Designing an antibody against a DUF6471 domain-containing protein

The target is a DUF6471 domain-containing protein from Alteromonadaceae: MDRNQWRMAVQRIVRSEMSIRGVKYQGLSDRLAEVGIDQTADNLRNKVNKGILGADLLLQILFVLNARALSVETIASVLDEHE

The starting antibody, numbered sequentially along each chain, is: VH: QVQLVQSGAEVKKPGSSVKVSCKASGGSGGSYAISWVRQAPGQGLEWMGWILIYSGRTNYAQKFQGRVIITADESSNTAYMELNSLKSEDTAVYYCAKAASVIDSGGKKIPVNGFGIWGQGTMVTVSS VL: DIVLTQTPLSLPVSLGDQASISCRSSQSLLDSKGNNNLHWYLQKPGQSPKLLIYKASNRFSGVPDRFSGSGSGTDFTLKISRVEAEDLGVYFCSQNEHFLFVTFGAGTKLELK

Backbone model:
Amino acid sequence: MDRNQWRMAVQRIVRSEMSIRGVKYQGLSDRLAEVGIDQTADNLRNKVNKGILGADLLLQILFVLNARALSVETIASVLDEHE
Amino acid sequence: QVQLVQSGAEVKKPGSSVKVSCKASGGSGGSYAISWVRQAPGQGLEWMGWILIYSGRTNYAQKFQGRVIITADESSNTAYMELNSLKSEDTAVYYCAKAASVIDSGGKKIPVNGFGIWGQGTMVTVSS
Amino acid sequence: DIVLTQTPLSLPVSLGDQASISCRSSQSLLDSKGNNNLHWYLQKPGQSPKLLIYKASNRFSGVPDRFSGSGSGTDFTLKISRVEAEDLGVYFCSQNEHFLFVTFGAGTKLELK
């Protein structure tokens, strides 16, 4: 698997958790701001769409979304989806 | 503007529990993180923990781990702090507080990180 | 844990004096974005604390310009250029660089001589 498939997995994981919570990028920005993390909705959209996040920002996003456990099985399943 | 309104003063016996409420009102609702801070008479401020109202996720100061339970009711935008096994040392004013944001010159919302919004405080007295 | 040490613990003043309060942190409060996550509060008798200065040097809404904050890393100062009666009370510094843990200094009581 190439680097683009890994970046798409990051995007899919974050977007899935956003969808489950009914949270769009402005809502994500608002949640991060409440815990002192300054990320605009536009910056979040760009970083998530590219799948290029710092590991710290990925953890912060998953935290404020109250994300489900991220297992190796989940990662493998996301990588096996079409495309 | 968001306001935090707390429940009224309480007098408790040693060994009992107290539950203080903090209702957030006046804002758009939704994404609040609420902290609890206490102050014994003549003493400083002591952070106890916080809750994300929308998820119920909490974090506690180590001193209070195992004695404090912070909960929330998202539908009413209300946080609760429950302190068990009360001792006379727990006599204090209990505050809820939240971080504020400001709008910069370009209209951007910027997190302040400091507690810009405080409840009025709830006196809890623990005595025989 | 990050420890905040305030000095002095008591600061007697006359109205119109300049006042200066120090807060020293056991660890740097400067984050990777260049913010110093140190905040100042005033608590008047019988009232909730009120935020004065956030991120070391920024005045919060409605705070008079006689209040100023300075410092970086581990050493921070709050100054009041001309003390007024309404400025009397206890001043606290606080850090919460990470929302996971918050600490407060012990307080500095600004009181009349």

All structures and binding outcomes here are computed predictions, not laboratory measurements.

Problem. The first trial is VH S31I + VL F99W. S31, in CDR-H1, rests against target R31, and F99, in CDR-L3, against target V35. Do larger hydrophobic side chains help?

Solution. Predicted affinity is essentially unchanged, and the starting design remains the incumbent. W99 touches target V35 and F63, but I31 has no steady contact, so a gain and a loss may cancel.

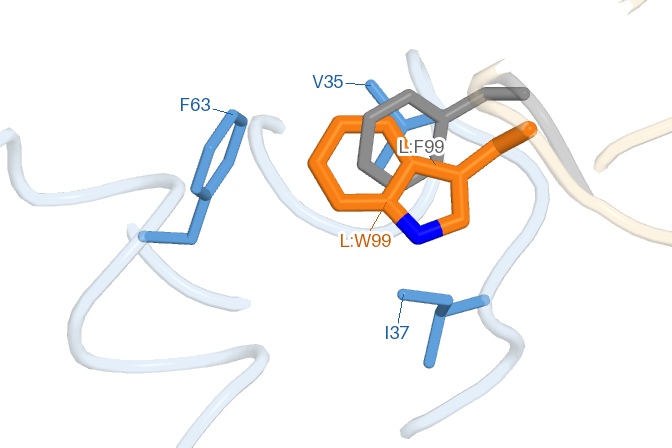
VL F99W near target V35, I37 and F63, with the old side chain gray, the new one orange and target residues blue. Dashes in these pictures mark polar contacts in a single prediction; only those that persist from model to model count as bonds in the text.

Problem. What happens with VH S31H alone, where the serine touches target R31?

Solution. Predicted binding is stronger, and this design becomes the incumbent. H31 lies against target G27, D30 and R31 and hydrogen-bonds to R31. A ring that offers both a flat surface and polar atoms probably suits this charged stretch of helix better than a short serine or a nonpolar isoleucine.

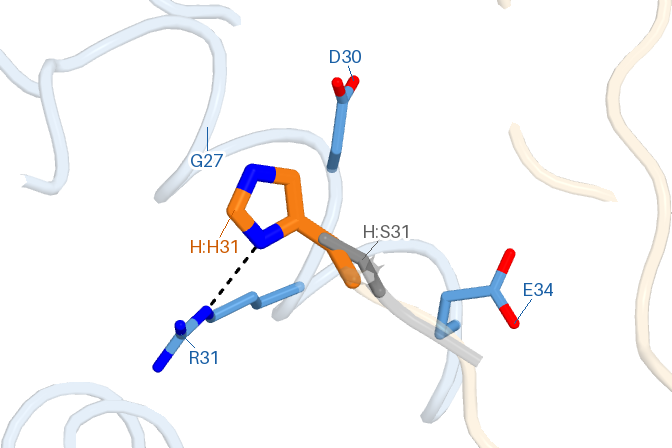
VH S31H with target G27, D30, R31 and E34.

Problem. Consider VH A33H + L52Y + S55N. A33 sits against target E34 and hydrogen-bonds to it through the backbone, while in CDR-H2, L52 touches target F63 and S55 target N66. How do bigger residues fare?

Solution. Predicted affinity decreases sharply, and the incumbent stays. The antibody has no reliably modelled placement. Crowding at close contacts is plausible, but no single mutation can be blamed.

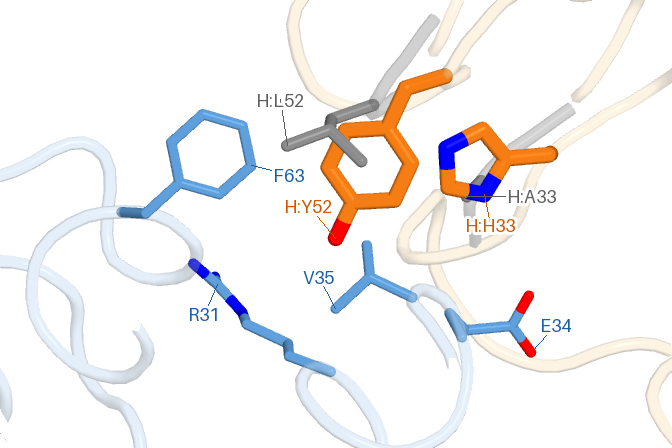
VH A33H + L52Y with target R31, E34, V35 and F63.

Problem. VH Y54 lies against target R31 and V64, VH N113 in CDR-H3 grazes target G36, and VL L100 has no steady contact. What follows from VH Y54L + VH N113G + VL L100M?

Solution. Predicted binding is much weaker, so nothing is kept. The arrangement of the complex becomes uncertain. Losing the tyrosine's broad ring may matter, as may loosening CDR-H3 with a glycine.

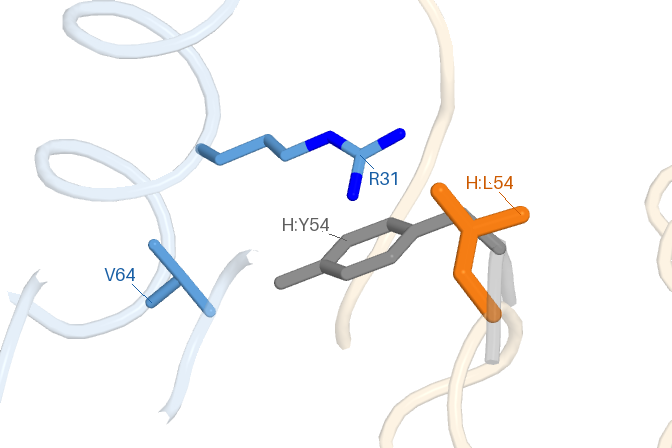
VH Y54L with target R31 and V64.

Problem. Next is VH Y32A + A99Y + I103K. Y32 in CDR-H1 and A99 in CDR-H3 only brush target E34, and I103 makes no lasting contact. What does moving a tyrosine between loops do?

Solution. Predicted affinity increases, and all three mutations enter the incumbent. Y99 settles against target V35 and G36, while A32 still brushes E34 and K103 has no steady partner. A ring covering the valine and the exposed backbone of the glycine is the likeliest explanation, though it is not tested alone.

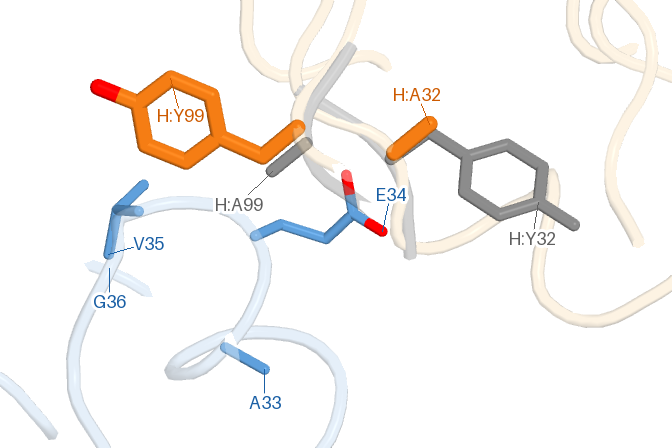
VH A99Y + Y32A with target A33, E34, V35 and G36.

Problem. VH I110 only skims target D38, and VL N37, in CDR-L1, has no steady contact. Does VH I110A + VL N37L make a difference?

Solution. Predicted binding is stronger, and the pair is carried forward. A110 still skims D38, and L37 gains no partner, so the contacts do not explain the result.

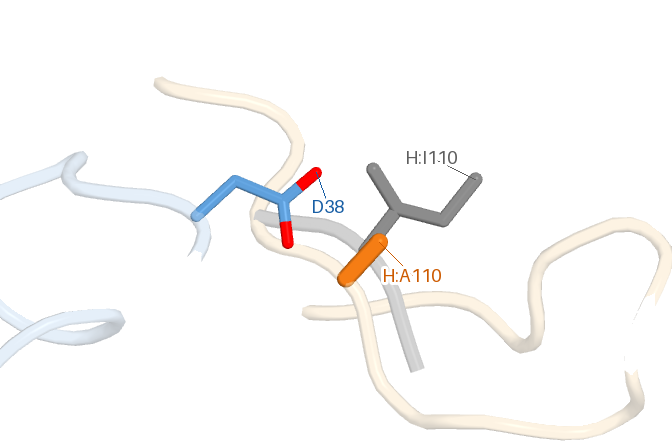
VH I110A beside target D38.

Problem. Take VH Y54N + R57G + P111S. Y54 touches target R31 and V64, R57 touches target F63, and P111, in CDR-H3, lies across target A33, G36 and D38. How do these replacements compare?

Solution. The trial is set aside, with a large decrease in predicted affinity. N54 keeps only R31, G57 merely grazes target N66, and S111 keeps G36 and forms a backbone hydrogen bond to D38. VH S55 gains a backbone hydrogen bond to N66, but VH H31 loses target G27 and R31. The new bonds apparently cannot make up for the lost packing.

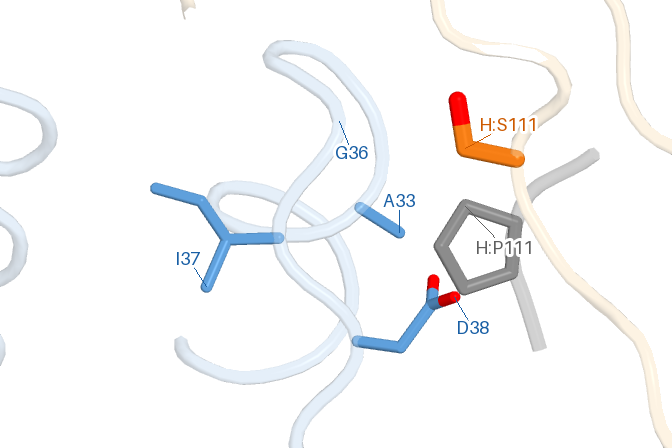
VH P111S with target A33, G36, I37 and D38.

Problem. In CDR-H3, VH S101 grazes target A33 and VH K108 rests on target T40, while VL E97 has no steady contact. What comes of VH S101L + VH K108N + VL E97L?

Solution. This design becomes the incumbent, with stronger predicted binding. L101 still grazes A33, N108 still rests on T40, and L97 finds no partner. The contacts leave the gain unexplained, though they show that touching T40 does not require a lysine.

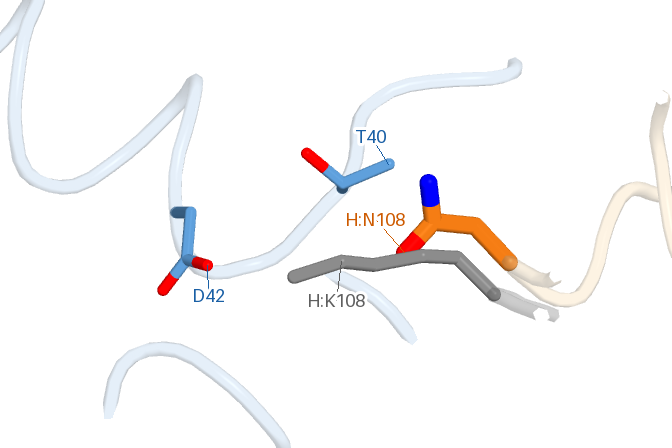
VH K108N with target T40 and D42.

Problem. VH T58, in CDR-H2, makes no lasting contact, and VH L101 only brushes target A33. What is the effect of the conservative pair VH T58S + L101I?

Solution. Predicted affinity increases, and both mutations are kept. I101 now sits against target A33 and E34, while S58 has no steady contact. Isoleucine branches nearer the backbone than leucine and may fit this helix surface more closely, although S58 could contribute indirectly.

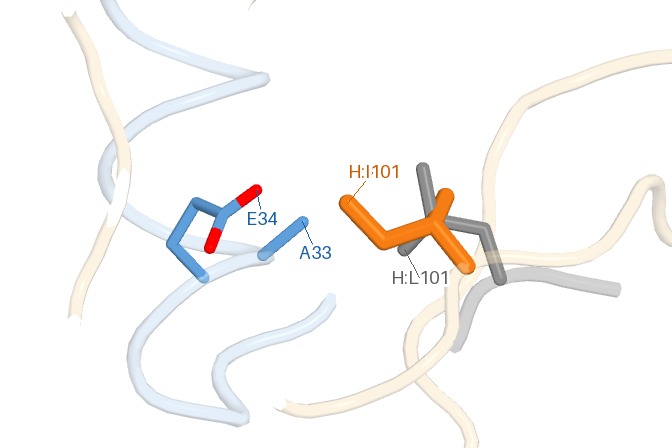
VH L101I with target A33 and E34.

Problem. VH P111 covers target A33, G36 and D38. What does VH P111L do by itself?

Solution. Predicted binding is far weaker, and the proline stays. L111 keeps those contacts and adds target I37, but VH N108 loses target T40 and VH N113 loses its packing on G36. Proline's compact, rigid ring probably holds the loop in a shape that serves its neighbors, which would also fit the trial containing P111S.

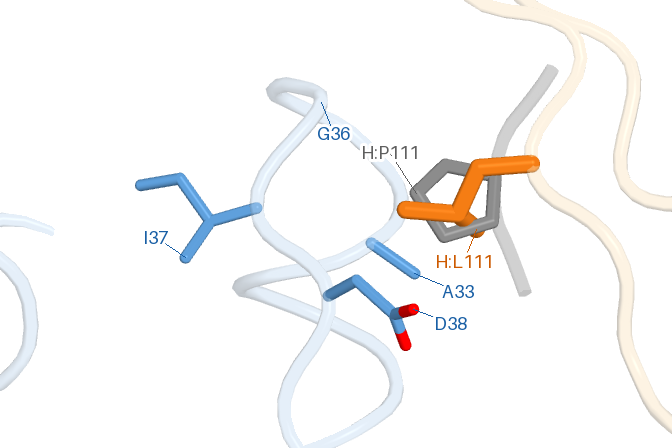
VH P111L with target A33, G36, I37 and D38.

Problem. VH L52 touches target F63, and VH Y99 covers target V35 and G36. How does VH L52F + Y99D fare?

Solution. Predicted affinity decreases steeply, leaving the incumbent in place. No dependable binding geometry emerges. Aspartate removes the ring and puts a negative charge near target E34, while phenylalanine, like tyrosine earlier, may be too bulky at VH 52. Either could be responsible.

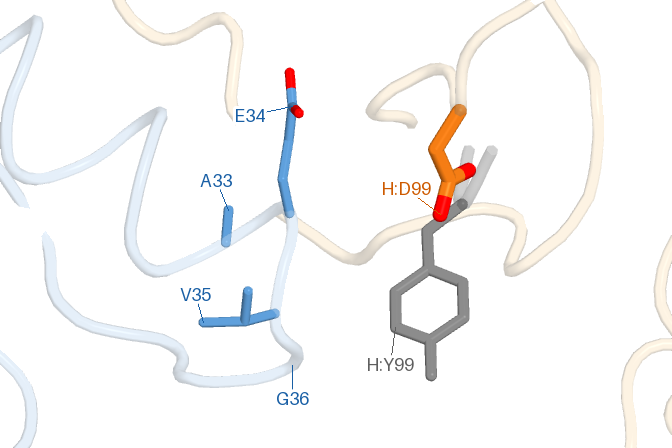
VH Y99D with target A33, E34, V35 and G36.

Problem. VH R57 lies on target F63 and hydrogen-bonds to target N66, and VH P111 spans target A33, G36 and D38. Where does VH R57L + P111R lead?

Solution. With much weaker predicted binding, the pair is dropped. The complex cannot be modelled with confidence. Leucine's side chain cannot hydrogen-bond to N66, and arginine lacks proline's constraint, a loss that its possible attraction to D38 seems not to repay.

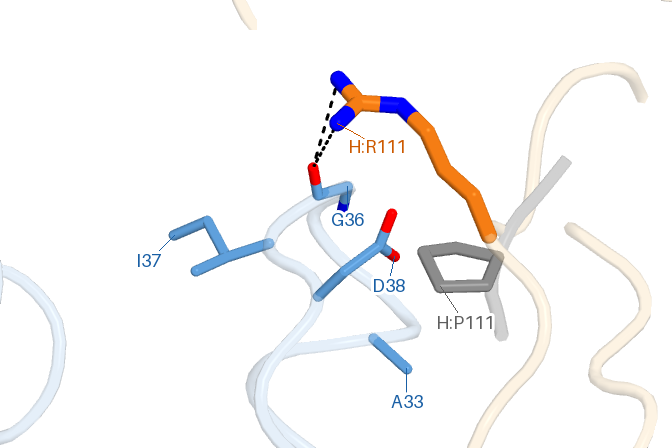
VH P111R with target A33, G36, I37 and D38.

Problem. Now try VH A32P + Y99Q + I101T. A32 grazes target E34, Y99 covers target V35 and G36, and I101 meets target A33 and E34. What does a more polar CDR-H3 bring?

Solution. The incumbent stands, as predicted affinity decreases greatly. Q99 hydrogen-bonds to the G36 backbone but gives up V35, T101 just brushes A33, and P32 still grazes E34. VH H31 loses its packing on target D30 and R31, and VH N113 its packing on G36. This patch seems to favor nonpolar coverage, though the proline may also disturb CDR-H1.

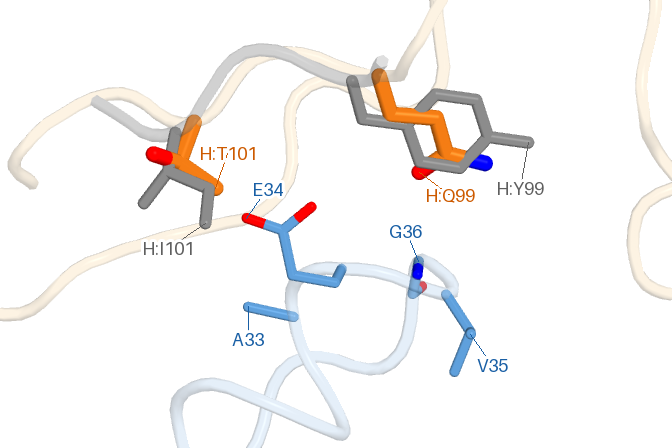
VH Y99Q + I101T with target A33, E34, V35 and G36.

Problem. What about VH L52N + Y99L, where L52 touches target F63 and Y99 covers target V35 and G36?

Solution. Predicted binding is far weaker, and neither mutation is kept. N52 leaves F63 and only grazes target V64, while L99 holds V35 but not G36. VH P111 gains target I37, and hydrogen bonds form from the VH A32 backbone to target E34 and from VL K33 to the target D38 backbone. However, VH H31 loses target D30 and R31. The antibody may shift when these supports are removed.

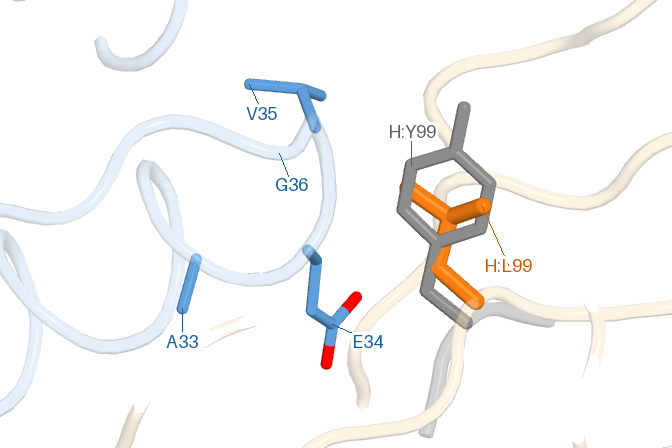
VH Y99L with target A33, E34, V35 and G36.

Problem. VH A32 brushes target E34, VH R57 engages target F63 and N66, and VH I101 meets target A33 and E34. What results from VH A32N + R57A + I101T?

Solution. Predicted affinity decreases by a wide margin, so the incumbent is unchanged. N32 makes a backbone hydrogen bond to E34 and VH P111 gains target I37, but A57 has no steady contact and T101 only skims A33. VH H31 again loses target D30 and R31. The added hydrogen bond seems a poor exchange for the missing contacts.

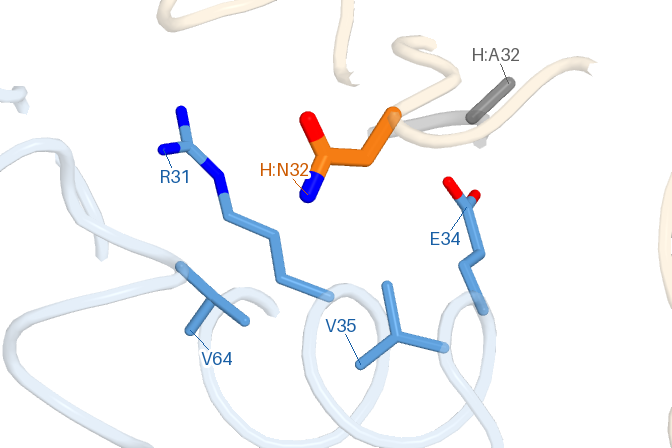
VH A32N with target R31, E34, V35 and V64.

The best design overall comes from the VH T58S + L101I trial: VH: QVQLVQSGAEVKKPGSSVKVSCKASGGSGGHAAISWVRQAPGQGLEWMGWILIYSGRSNYAQKFQGRVIITADESSNTAYMELNSLKSEDTAVYYCAKYAIVKDSGGNKAPVNGFGIWGQGTMVTVSS VL: DIVLTQTPLSLPVSLGDQASISCRSSQSLLDSKGNNLLHWYLQKPGQSPKLLIYKASNRFSGVPDRFSGSGSGTDFTLKISRVEAEDLGVYFCSQNLHFLFVTFGAGTKLELK

It carries VH S31H + Y32A + T58S + A99Y + S101I + I103K + K108N + I110A and VL N37L + E97L. Its interface is confidently modelled, and its predicted binding is far stronger than the starting design's.

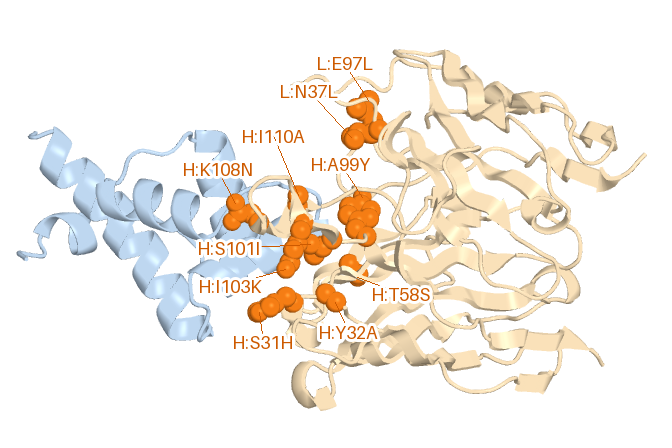
The final complex, with the target pale blue, the antibody pale orange and side chains that differ from the start as orange spheres.

What, then, does this target want? Along its helix from G27 to E34, the predictions favor polar partners backed by close packing: histidine at VH 31, a small VH A33 bonding to E34 through its backbone, and salt bridges from VH K98 to E34 and VH K109 to D30. Across target A33 to D38, they favor a branched hydrophobe at VH 101, an aromatic ring at VH 99 and proline at VH 111, with VH N113 bonding to the G36 backbone. Target V35 and F63 suit nonpolar partners, supplied between them by VH W50 and L52 and VL F99 and L100. VH Y54 bridges target R31 and V64, and VH R57 offers both a long chain for F63 and a hydrogen bond for N66.

The predictions argue against replacing VH P111, changing VH L52, Y54, R57 or Y99, and trading packing for a stray hydrogen bond. Only S31H and P111L are tested alone, so the other preferences are inferred from combined mutations and modelled contacts.